# Nanobody mutations at the surface of Thena_0803

A lone tryptophan near the C-terminus marks the site considered here on Thena_0803, a bacterial UPF0235 protein. The site combines largely hydrophobic helical residues with several β-strands. All structures and outcomes below come from computational prediction, not measurement, and real binding may differ.

Target sequence: MDYKIELKVTPNAKKESIEIKDGKIYCKVSAPPEDGKANRRVIELISEFFDCKRKDVEIFSGEKSKNKILLIKSENIFKKIKGWEQ

Starting nanobody (VHH): QVQLVESGGGLAKPGGSLRLSCVATGTIIRIFLAGWYRQAPGKDRELVAEIDGDGSTKYADSVKGRFTISRDDAKNAVYLQMSDLKSEDTAVYYCNIDFFSVSNNWIRPRQYWGQGTRVTVSS

Predicted structure:
Amino acid sequence: MDYKIELKVTPNAKKESIEIKDGKIYCKVSAPPEDGKANRRVIELISEFFDCKRKDVEIFSGEKSKNKILLIKSENIFKKIKGWEQ
Amino acid sequence: QVQLVESGGGLAKPGGSLRLSCVATGTIIRIFLAGWYRQAPGKDRELVAEIDGDGSTKYADSVKGRFTISRDDAKNAVYLQMSDLKSEDTAVYYCNIDFFSVSNNWIRPRQYWGQGTRVTVSS
């Protein structure tokens, strides 16, 4: 099953983070925006955050925008974070 | 839907200890931040302790060295160990979690509050 997540991305950040403010998700990456570097780092952070494989995360829309929608192609996020399976 | 079940409150003597528990039930993808807040009569709700997904903690100055927050991700539980209790700790204690949920295949940030558990510290 495929899931969507909307992010506001800040490239060239001194400290990388995923934060929630006012119902929105902010993703700060240290990578620059050029040549897809920030996009690759966003995918890495999101895959680590949801404990899924990098290949299961891709940009759905907003590749050249700070406002991005990512597609997460993994049902493991349900099973792993419910806690009652482990 | 998510529910928080708080327990462990009650009456304690000064210098005593209590352990508060907060267990989240329902569909949760990821707990991002969890914390304990308290509200004494006539006062605003204040942060007591918080713990993030990486295990980093933050405490109000008034409870440092006396209270310890912890989490058990296998049980979706957050705990507050309260030691060396003082009358000033008397309040209703609330568990709060920031988490991700799913709605119509969208991952959404959510915040949920427990209903509160009373702690009374008196001689």
């Amino acid at each position: 099953m495929d899931y969507k997540i909307e992010l506001k991305v800040t490239p060239n950040a001194k400290k990388e983070s995923i934060e929630i403010k006012d119902g929105k998700i902010y993703c700060k990456v240290s990578a620059p925006p050029e040549d897809g570097k920030a996009n690759r780092r966003v995918i890495e952070l999101i895959s680590e955050f949801f404990d899924c494989k990098r290949k299961d995360v891709e940009i759905f829309s907003g590749e050249k925008s700070k406002n991005k929608i990512l597609l997460i192609k993994s049902e493991n996020i349900f099973k792993k974070i419910k806690g009652w399976e482990q | 839907q998510v529910q928080l079940v708080e327990s462990g409150g009650g009456l304690a003597k000064p210098g005593g200890s209590l352990r508060l528990s907060c267990v989240a039930t329902g569909t949760i993808i990821r707990i991002f931040l969890a914390g304990w807040y308290r509200q004494a009569p006539g006062k605003d709700r204040e942060l007591v302790a918080e713990i993030d997904g990486d295990g980093s903690t933050k405490y109000a100055d008034s409870v440092k060295g006396r209270f310890t927050i912890s989490r058990d991700d296998a049980k979706n539980a957050v705990y507050l160990q309260m030691s060396d209790l003082k009358s000033e700790d008397t309040a209703v204690y609330y568990c709060n979690i920031d988490f991700f949920s799913v709605s119509n295949n969208w991952i959404r940030p959510r915040q949920y509050w427990g209903q509160g558990t009373r702690v009374t510290v008196s001689s």

Numbering is sequential along each chain and follows no antibody scheme. Each mutant is made from, and compared with, the baseline, meaning the best design so far.

## T27S

Binder Thr27, in CDR1, grazes target Lys82. Should T27S be adopted, the target is predicted to be held about equally tightly. Ser27 has no stable contact, while binder Ile29 gains target Phe78. The threonine methyl group appears to add little here, and the baseline stands.

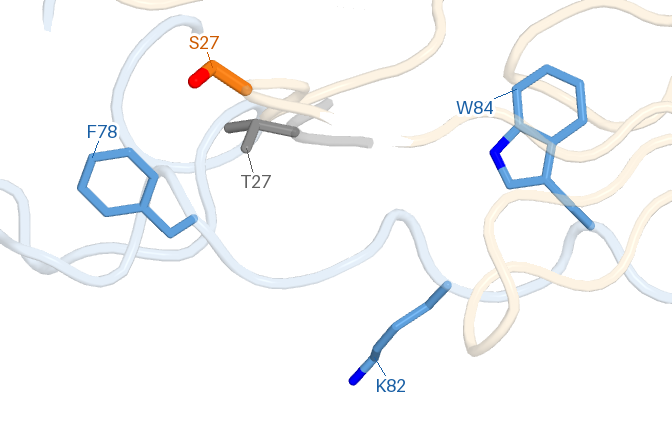
T27S with target Phe78, Lys82 and Trp84, showing the old side chain in gray, the new one in orange and target residues in blue. These views use one predicted model apiece and draw its polar contacts as dashes; only those that persist from model to model count as bonds in the text.

## I29V

In CDR1, Ile29 rests against target Ile81. I29V seems inconsequential for predicted binding. The shorter valine meets target Ile77 and Phe78 instead, apparently trading one hydrophobic contact area for another. Ile29 is retained.

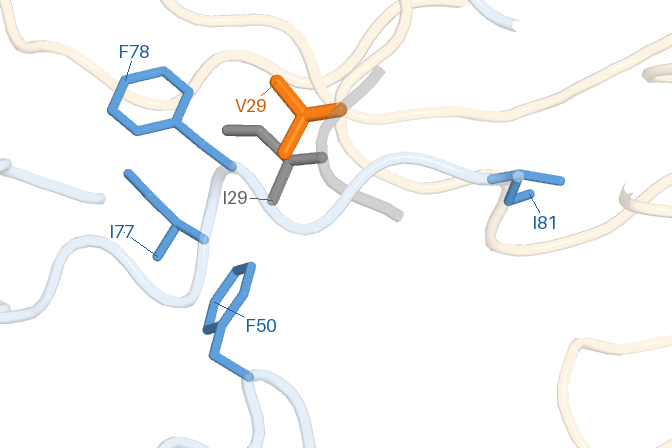
I29V with target Phe50, Ile77, Phe78 and Ile81.

## G53S

Gly53 of CDR2 has no stable contact with the target. Once G53S is made, the binder is expected to grip more tightly than the baseline does. Ser53 brushes target Phe49, and binder Phe32 gains target Glu19. Replacing the flexible glycine may steady the loop. G53S enters the baseline.

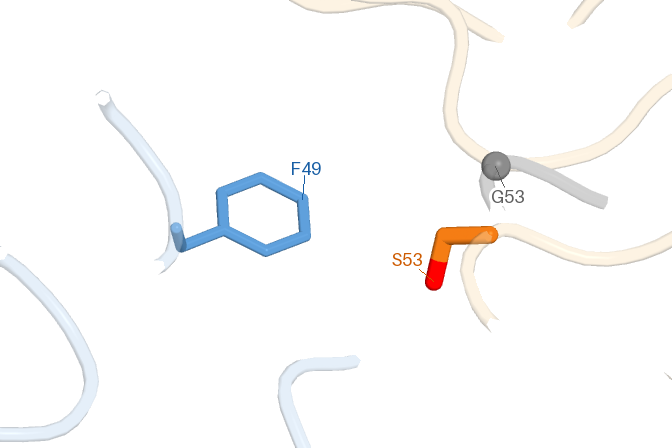
G53S with target Phe49.

## V102P

Val102 of CDR3 lies against target Tyr3 and Ile81. For the V102P mutant, the modelled interface binds far worse. No reliable complex emerges, so contacts cannot explain the loss. Proline's backbone constraint may be at odds with the loop in this baseline, which keeps its valine.

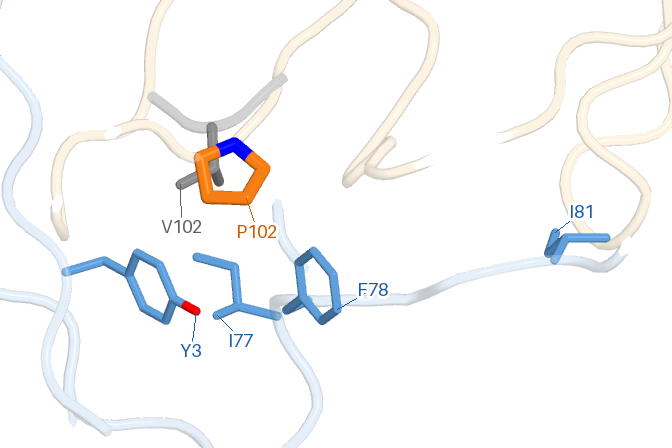
V102P with target Tyr3, Ile77, Phe78 and Ile81.

## V102I

This mutation enlarges the same valine beside target Tyr3 and Ile81. Should V102I be adopted, the target is predicted to be held more weakly. Ile102 keeps target Tyr3 but loses Ile81, although binder Phe32 gains target Phe49. The extra bulk may fit poorly, and Val102 stays.

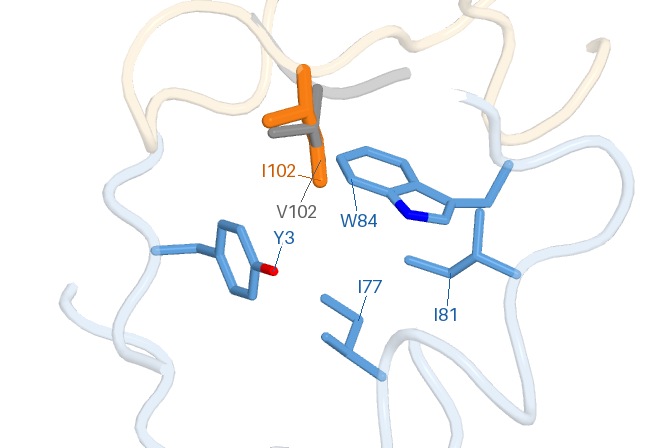
V102I with target Tyr3, Ile77, Ile81 and Trp84.

## W106Y

Trp106 of CDR3 covers target strand residues Lys4, Ile5 and Ile69. Placed in the baseline, W106Y seems unfavorable to predicted binding. Tyrosine meets target Lys4 and Glu6 but neither isoleucine, and binder Phe32 loses target Glu19. The larger indole probably reaches hydrophobic surface that a phenol cannot. Trp106 is kept.

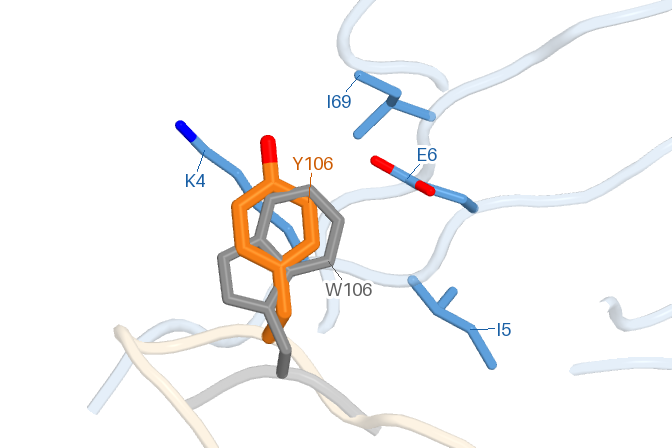
W106Y with target Lys4, Ile5, Glu6 and Ile69.

## R30K/F32Y/D98G/S103E

In CDR1, Arg30 leans on target Phe49 and hydrogen-bonds to its backbone, while Phe32 contacts target Ile18, Glu19 and Ile20. Asp98 and Ser103 of CDR3 lack stable target contacts. Once R30K/F32Y/D98G/S103E is made, the binder is expected to grip more tightly.

Lys30 stays against target Phe49 without the hydrogen bond, Tyr32 keeps only target Ile20, and Gly98 and Glu103 form no lasting contacts. These changes do not explain the gain, and no single mutation can be credited. All four are carried forward.

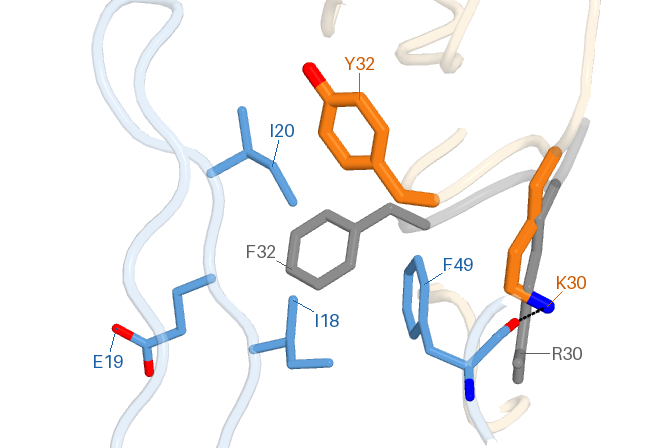
F32Y and R30K with target Ile18, Glu19, Ile20 and Phe49.

## V102P in the updated baseline

Binder Val102 now touches target Tyr3 and Phe78. For this V102P mutant, the modelled interface binds about as well as the baseline's. Pro102 retains only target Tyr3. The cost of proline thus appears to depend on context, perhaps because Gly98 or Glu103 lets CDR3 accommodate it. The baseline is unchanged.

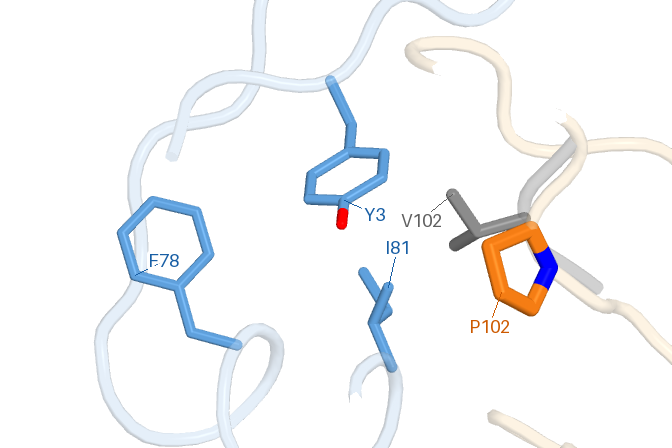
V102P with target Tyr3, Phe78 and Ile81.

## I28S

Ile28 of CDR1 makes only glancing contact with target Ile81. Should I28S be adopted, a weaker hold on the target is predicted. Ser28 has no stable contact and the binder shifts: its Ile29 loses target Phe50 and Ile77, while its Ile107 gains Ile77. Ile28 may help position its neighbor, and is retained.

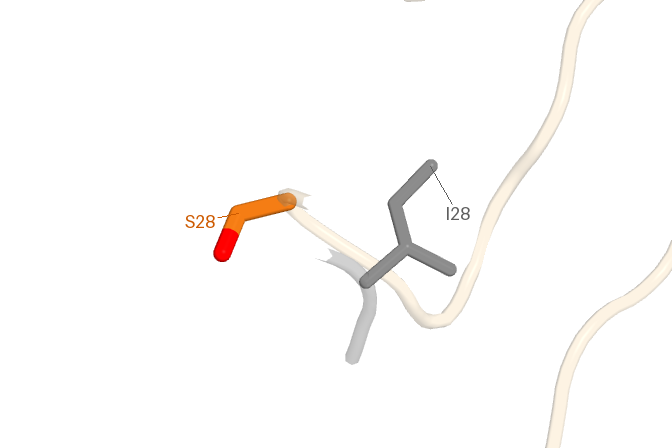
I28S with the old binder laid onto the new pose and no target residue close enough to draw.

## P109L

Pro109 of CDR3 nestles against target Ile20, Gly23 and Ile25. P109L seems strongly unfavorable to predicted binding. Leucine keeps those partners and adds target Lys24, so lost contacts are not the explanation. Proline's compact ring or fixed backbone may be what matters, and it stays.

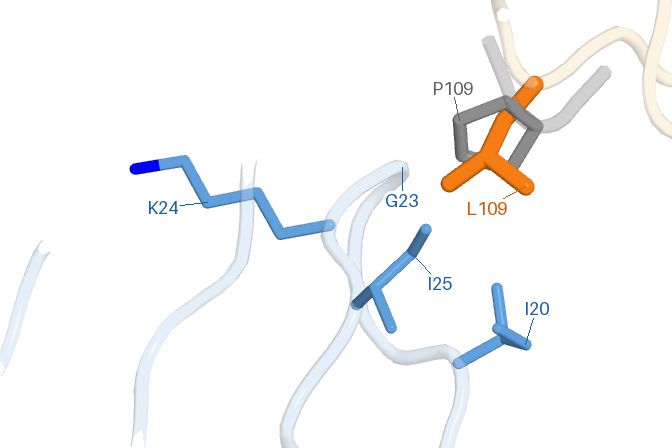
P109L with target Ile20, Gly23, Lys24 and Ile25.

## P109R

Here arginine replaces the same proline beside target Ile20, Gly23 and Ile25. Once P109R is made, the binder is expected to grip far more loosely. The mutant cannot be placed reliably on the target. Like leucine, arginine is larger and more flexible than proline, and its charge may further disfavor this nonpolar patch. Pro109 remains.

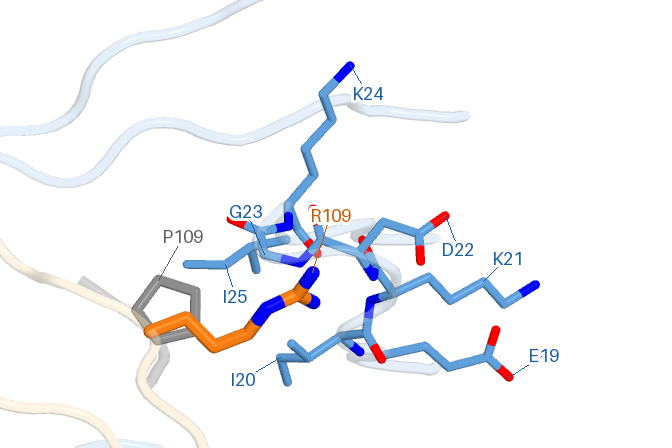
P109R laid onto the earlier design's pose, with target Glu19 through Ile25.

## I28T/K30P/Y32R/F100L

Binder Ile28 grazes target Ile81, while binder Lys30 and Tyr32 meet target Phe49 and Ile20, respectively. Phe100 of CDR3 sits among target Ile20, Ile25, Phe49 and Phe50. For the I28T/K30P/Y32R/F100L mutant, the modelled interface binds worse.

The binder shifts, leaving Thr28 without a stable contact. Pro30 moves to target Lys82, Arg32 meets target Ile20 and Phe49, and Leu100 adds target Ile81 to the phenylalanine's partners. Binder Ile107 and Pro109 also gain contacts, but Ile29 again loses target Phe50 and Ile77. Displacement of CDR1 is a plausible cause, though no mutation is isolated. None is kept.

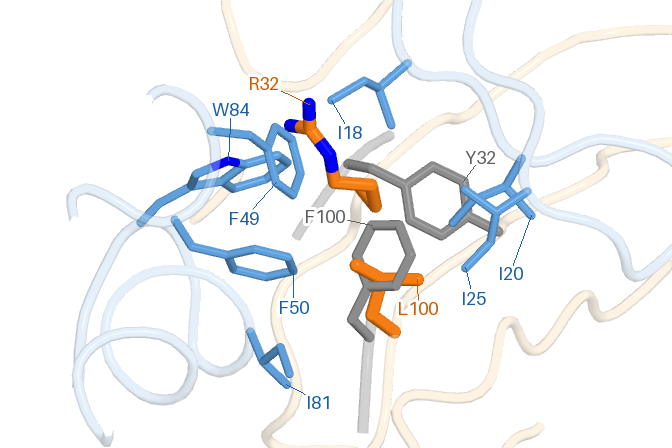
F100L and Y32R with target Ile18, Ile20, Ile25, Phe49, Phe50, Ile81 and Trp84.

## D54S

Asp54 of CDR2 has no lasting partner on the target. Should D54S be adopted, the target is predicted to be held more tightly. Ser54 also lacks a partner, but binder Thr27 gains target Trp84, binder Ile29 forms a backbone hydrogen bond to target Lys80, and binder Val102 exchanges target Phe78 for Ile81. The benefit is probably indirect, with removal of the charge letting the loops settle against the C-terminal helix. D54S joins the baseline.

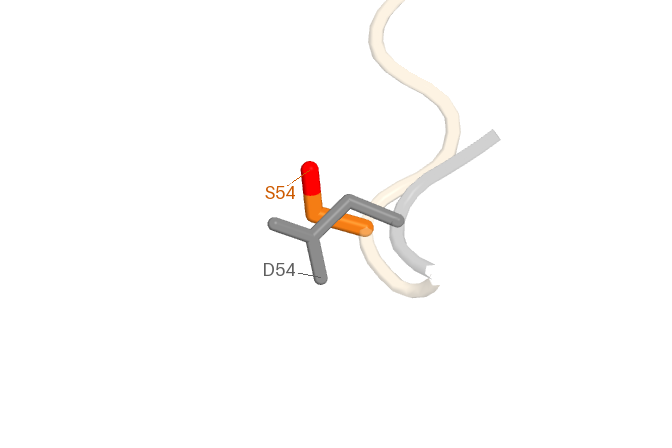
D54S, with no target residue close enough to draw.

## G26A/K30R/Y32R/W106A

In CDR1, Gly26 brushes target Trp84, Lys30 contacts target Phe49 and hydrogen-bonds to its backbone, and Tyr32 meets target Ile20. Binder Trp106 covers target Lys4, Ile5 and Ile69. Together, the mutations seem strongly unfavorable to predicted binding, and are not kept. No dependable binding geometry is found. Loss of the indole is a likely contributor given W106Y, but the other mutations may share responsibility.

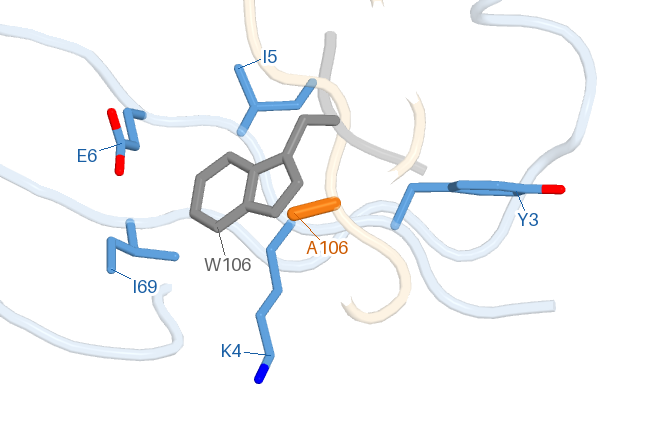
W106A with target Tyr3, Lys4, Ile5, Glu6 and Ile69.

## N105D

Asn105 of CDR3 hydrogen-bonds to target Lys4, backbone to backbone. Once N105D is made, the binder is expected to grip more loosely. Asp105 keeps that bond and adds a salt bridge to the same lysine. However, the binder shifts, separating its Thr27 from target Trp84 and breaking the bond from its Ile29 to target Lys80. These losses may outweigh the new charge pair. Asn105 stays.

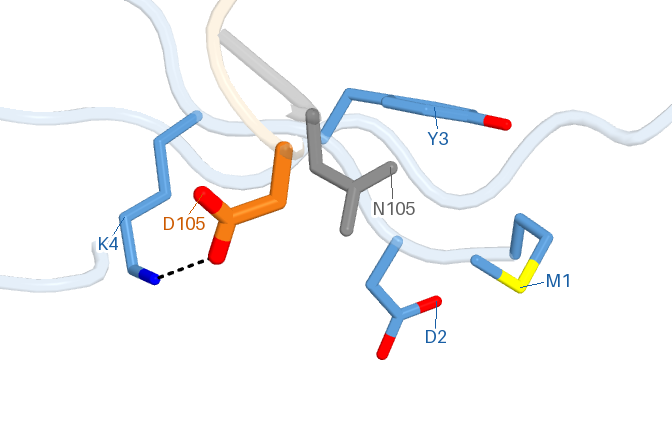
N105D with target Met1, Asp2, Tyr3 and Lys4.

## I29L/Y32T/F100R/I107V

Binder Ile29 engages target Phe50, Ile77 and Lys80, and binder Tyr32 meets target Ile20. In CDR3, Phe100 contacts target Ile20, Ile25, Phe49 and Phe50, while Ile107 touches target Tyr3, Ile5 and Phe50 and pairs with the Lys4 backbone. For the I29L/Y32T/F100R/I107V mutant, the modelled interface binds far worse.

Its placement is too uncertain to assign contacts. An arginine amid hydrophobic residues could be costly, although that effect cannot be separated from the others. The baseline stands.

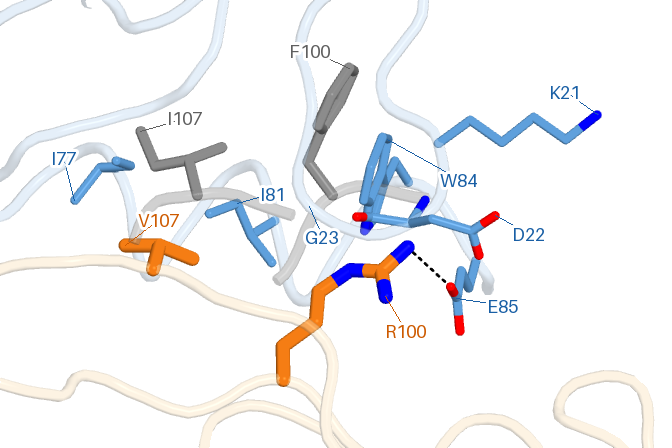
I107V and F100R with target Lys21, Asp22, Gly23, Ile77, Ile81, Trp84 and Glu85.

## Y32F/S53V/N105F/W106D

Binder Tyr32 meets target Ile20, and binder Ser53 grazes target Phe49. In CDR3, Asn105 pairs with the target Lys4 backbone, and Trp106 covers target Lys4, Ile5 and Ile69. Should these mutations be adopted, a far weaker hold is predicted.

Phe32 keeps target Ile20, Val53 rests on target Phe49, and Phe105 preserves the backbone bond while adding target Met1 and Tyr3. Asp106, however, only skims target Lys4. Losing the tryptophan plausibly outweighs the gains, though it is not tested alone here. The set is not retained.

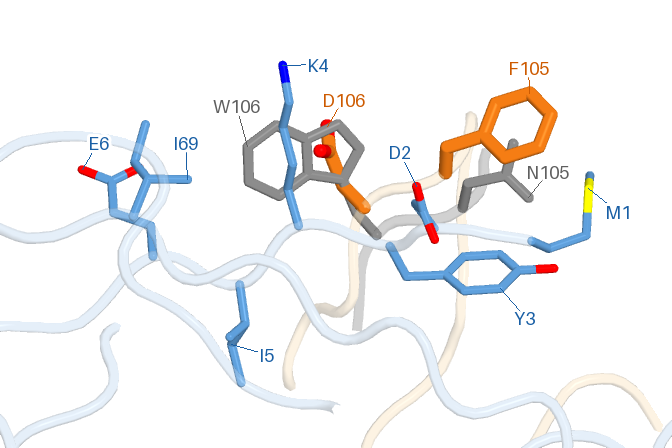
N105F and W106D with target Met1 through Glu6 and Ile69.

## R30K/F32Y/G53S/D54S/D98G/S103E

The best design overall carries these six mutations. It is predicted to bind far better than the starting nanobody, with moderate confidence in the modelled interface.

Final sequence: QVQLVESGGGLAKPGGSLRLSCVATGTIIKIYLAGWYRQAPGKDRELVAEIDSSGSTKYADSVKGRFTISRDDAKNAVYLQMSDLKSEDTAVYYCNIGFFSVENNWIRPRQYWGQGTRVTVSS

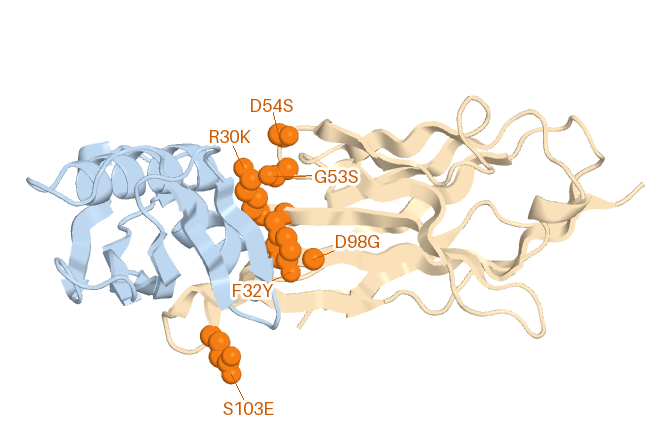
The whole final complex, with the target pale blue, the binder pale orange and side chains that differ from the start as orange spheres.

The predictions favor a largely hydrophobic CDR3 whose backbone pairs with target Lys4 at binder positions 105 and 107. Single mutants support a broad indole at 106 over target Ile5 and Ile69, a compact proline at 109 against target Ile20 and Ile25, valine at 102 beside target Tyr3, and neutral asparagine over aspartate at 105. Binder Phe100 and Ile107 supply nonpolar bulk around target Phe50, although neither is varied alone.

In CDR1, the favored arrangement has a branched hydrophobic residue at 29, apparently supported by Ile28, with Lys30 on target Phe49 and Tyr32 on target Ile20. Binder Thr27 and framework Thr25 lie against target Trp84. In CDR2, small neutral serines are favored at 53 and 54 despite little direct contact.

The predictions argue against shrinking binder Trp106, replacing Pro109 with a long side chain, enlarging Val102 or making Ile28 polar, and proline at 102 is tolerated only in some contexts. They also disfavor a local gain, even a salt bridge, that comes at the expense of CDR1's contacts with the target's C-terminal helix.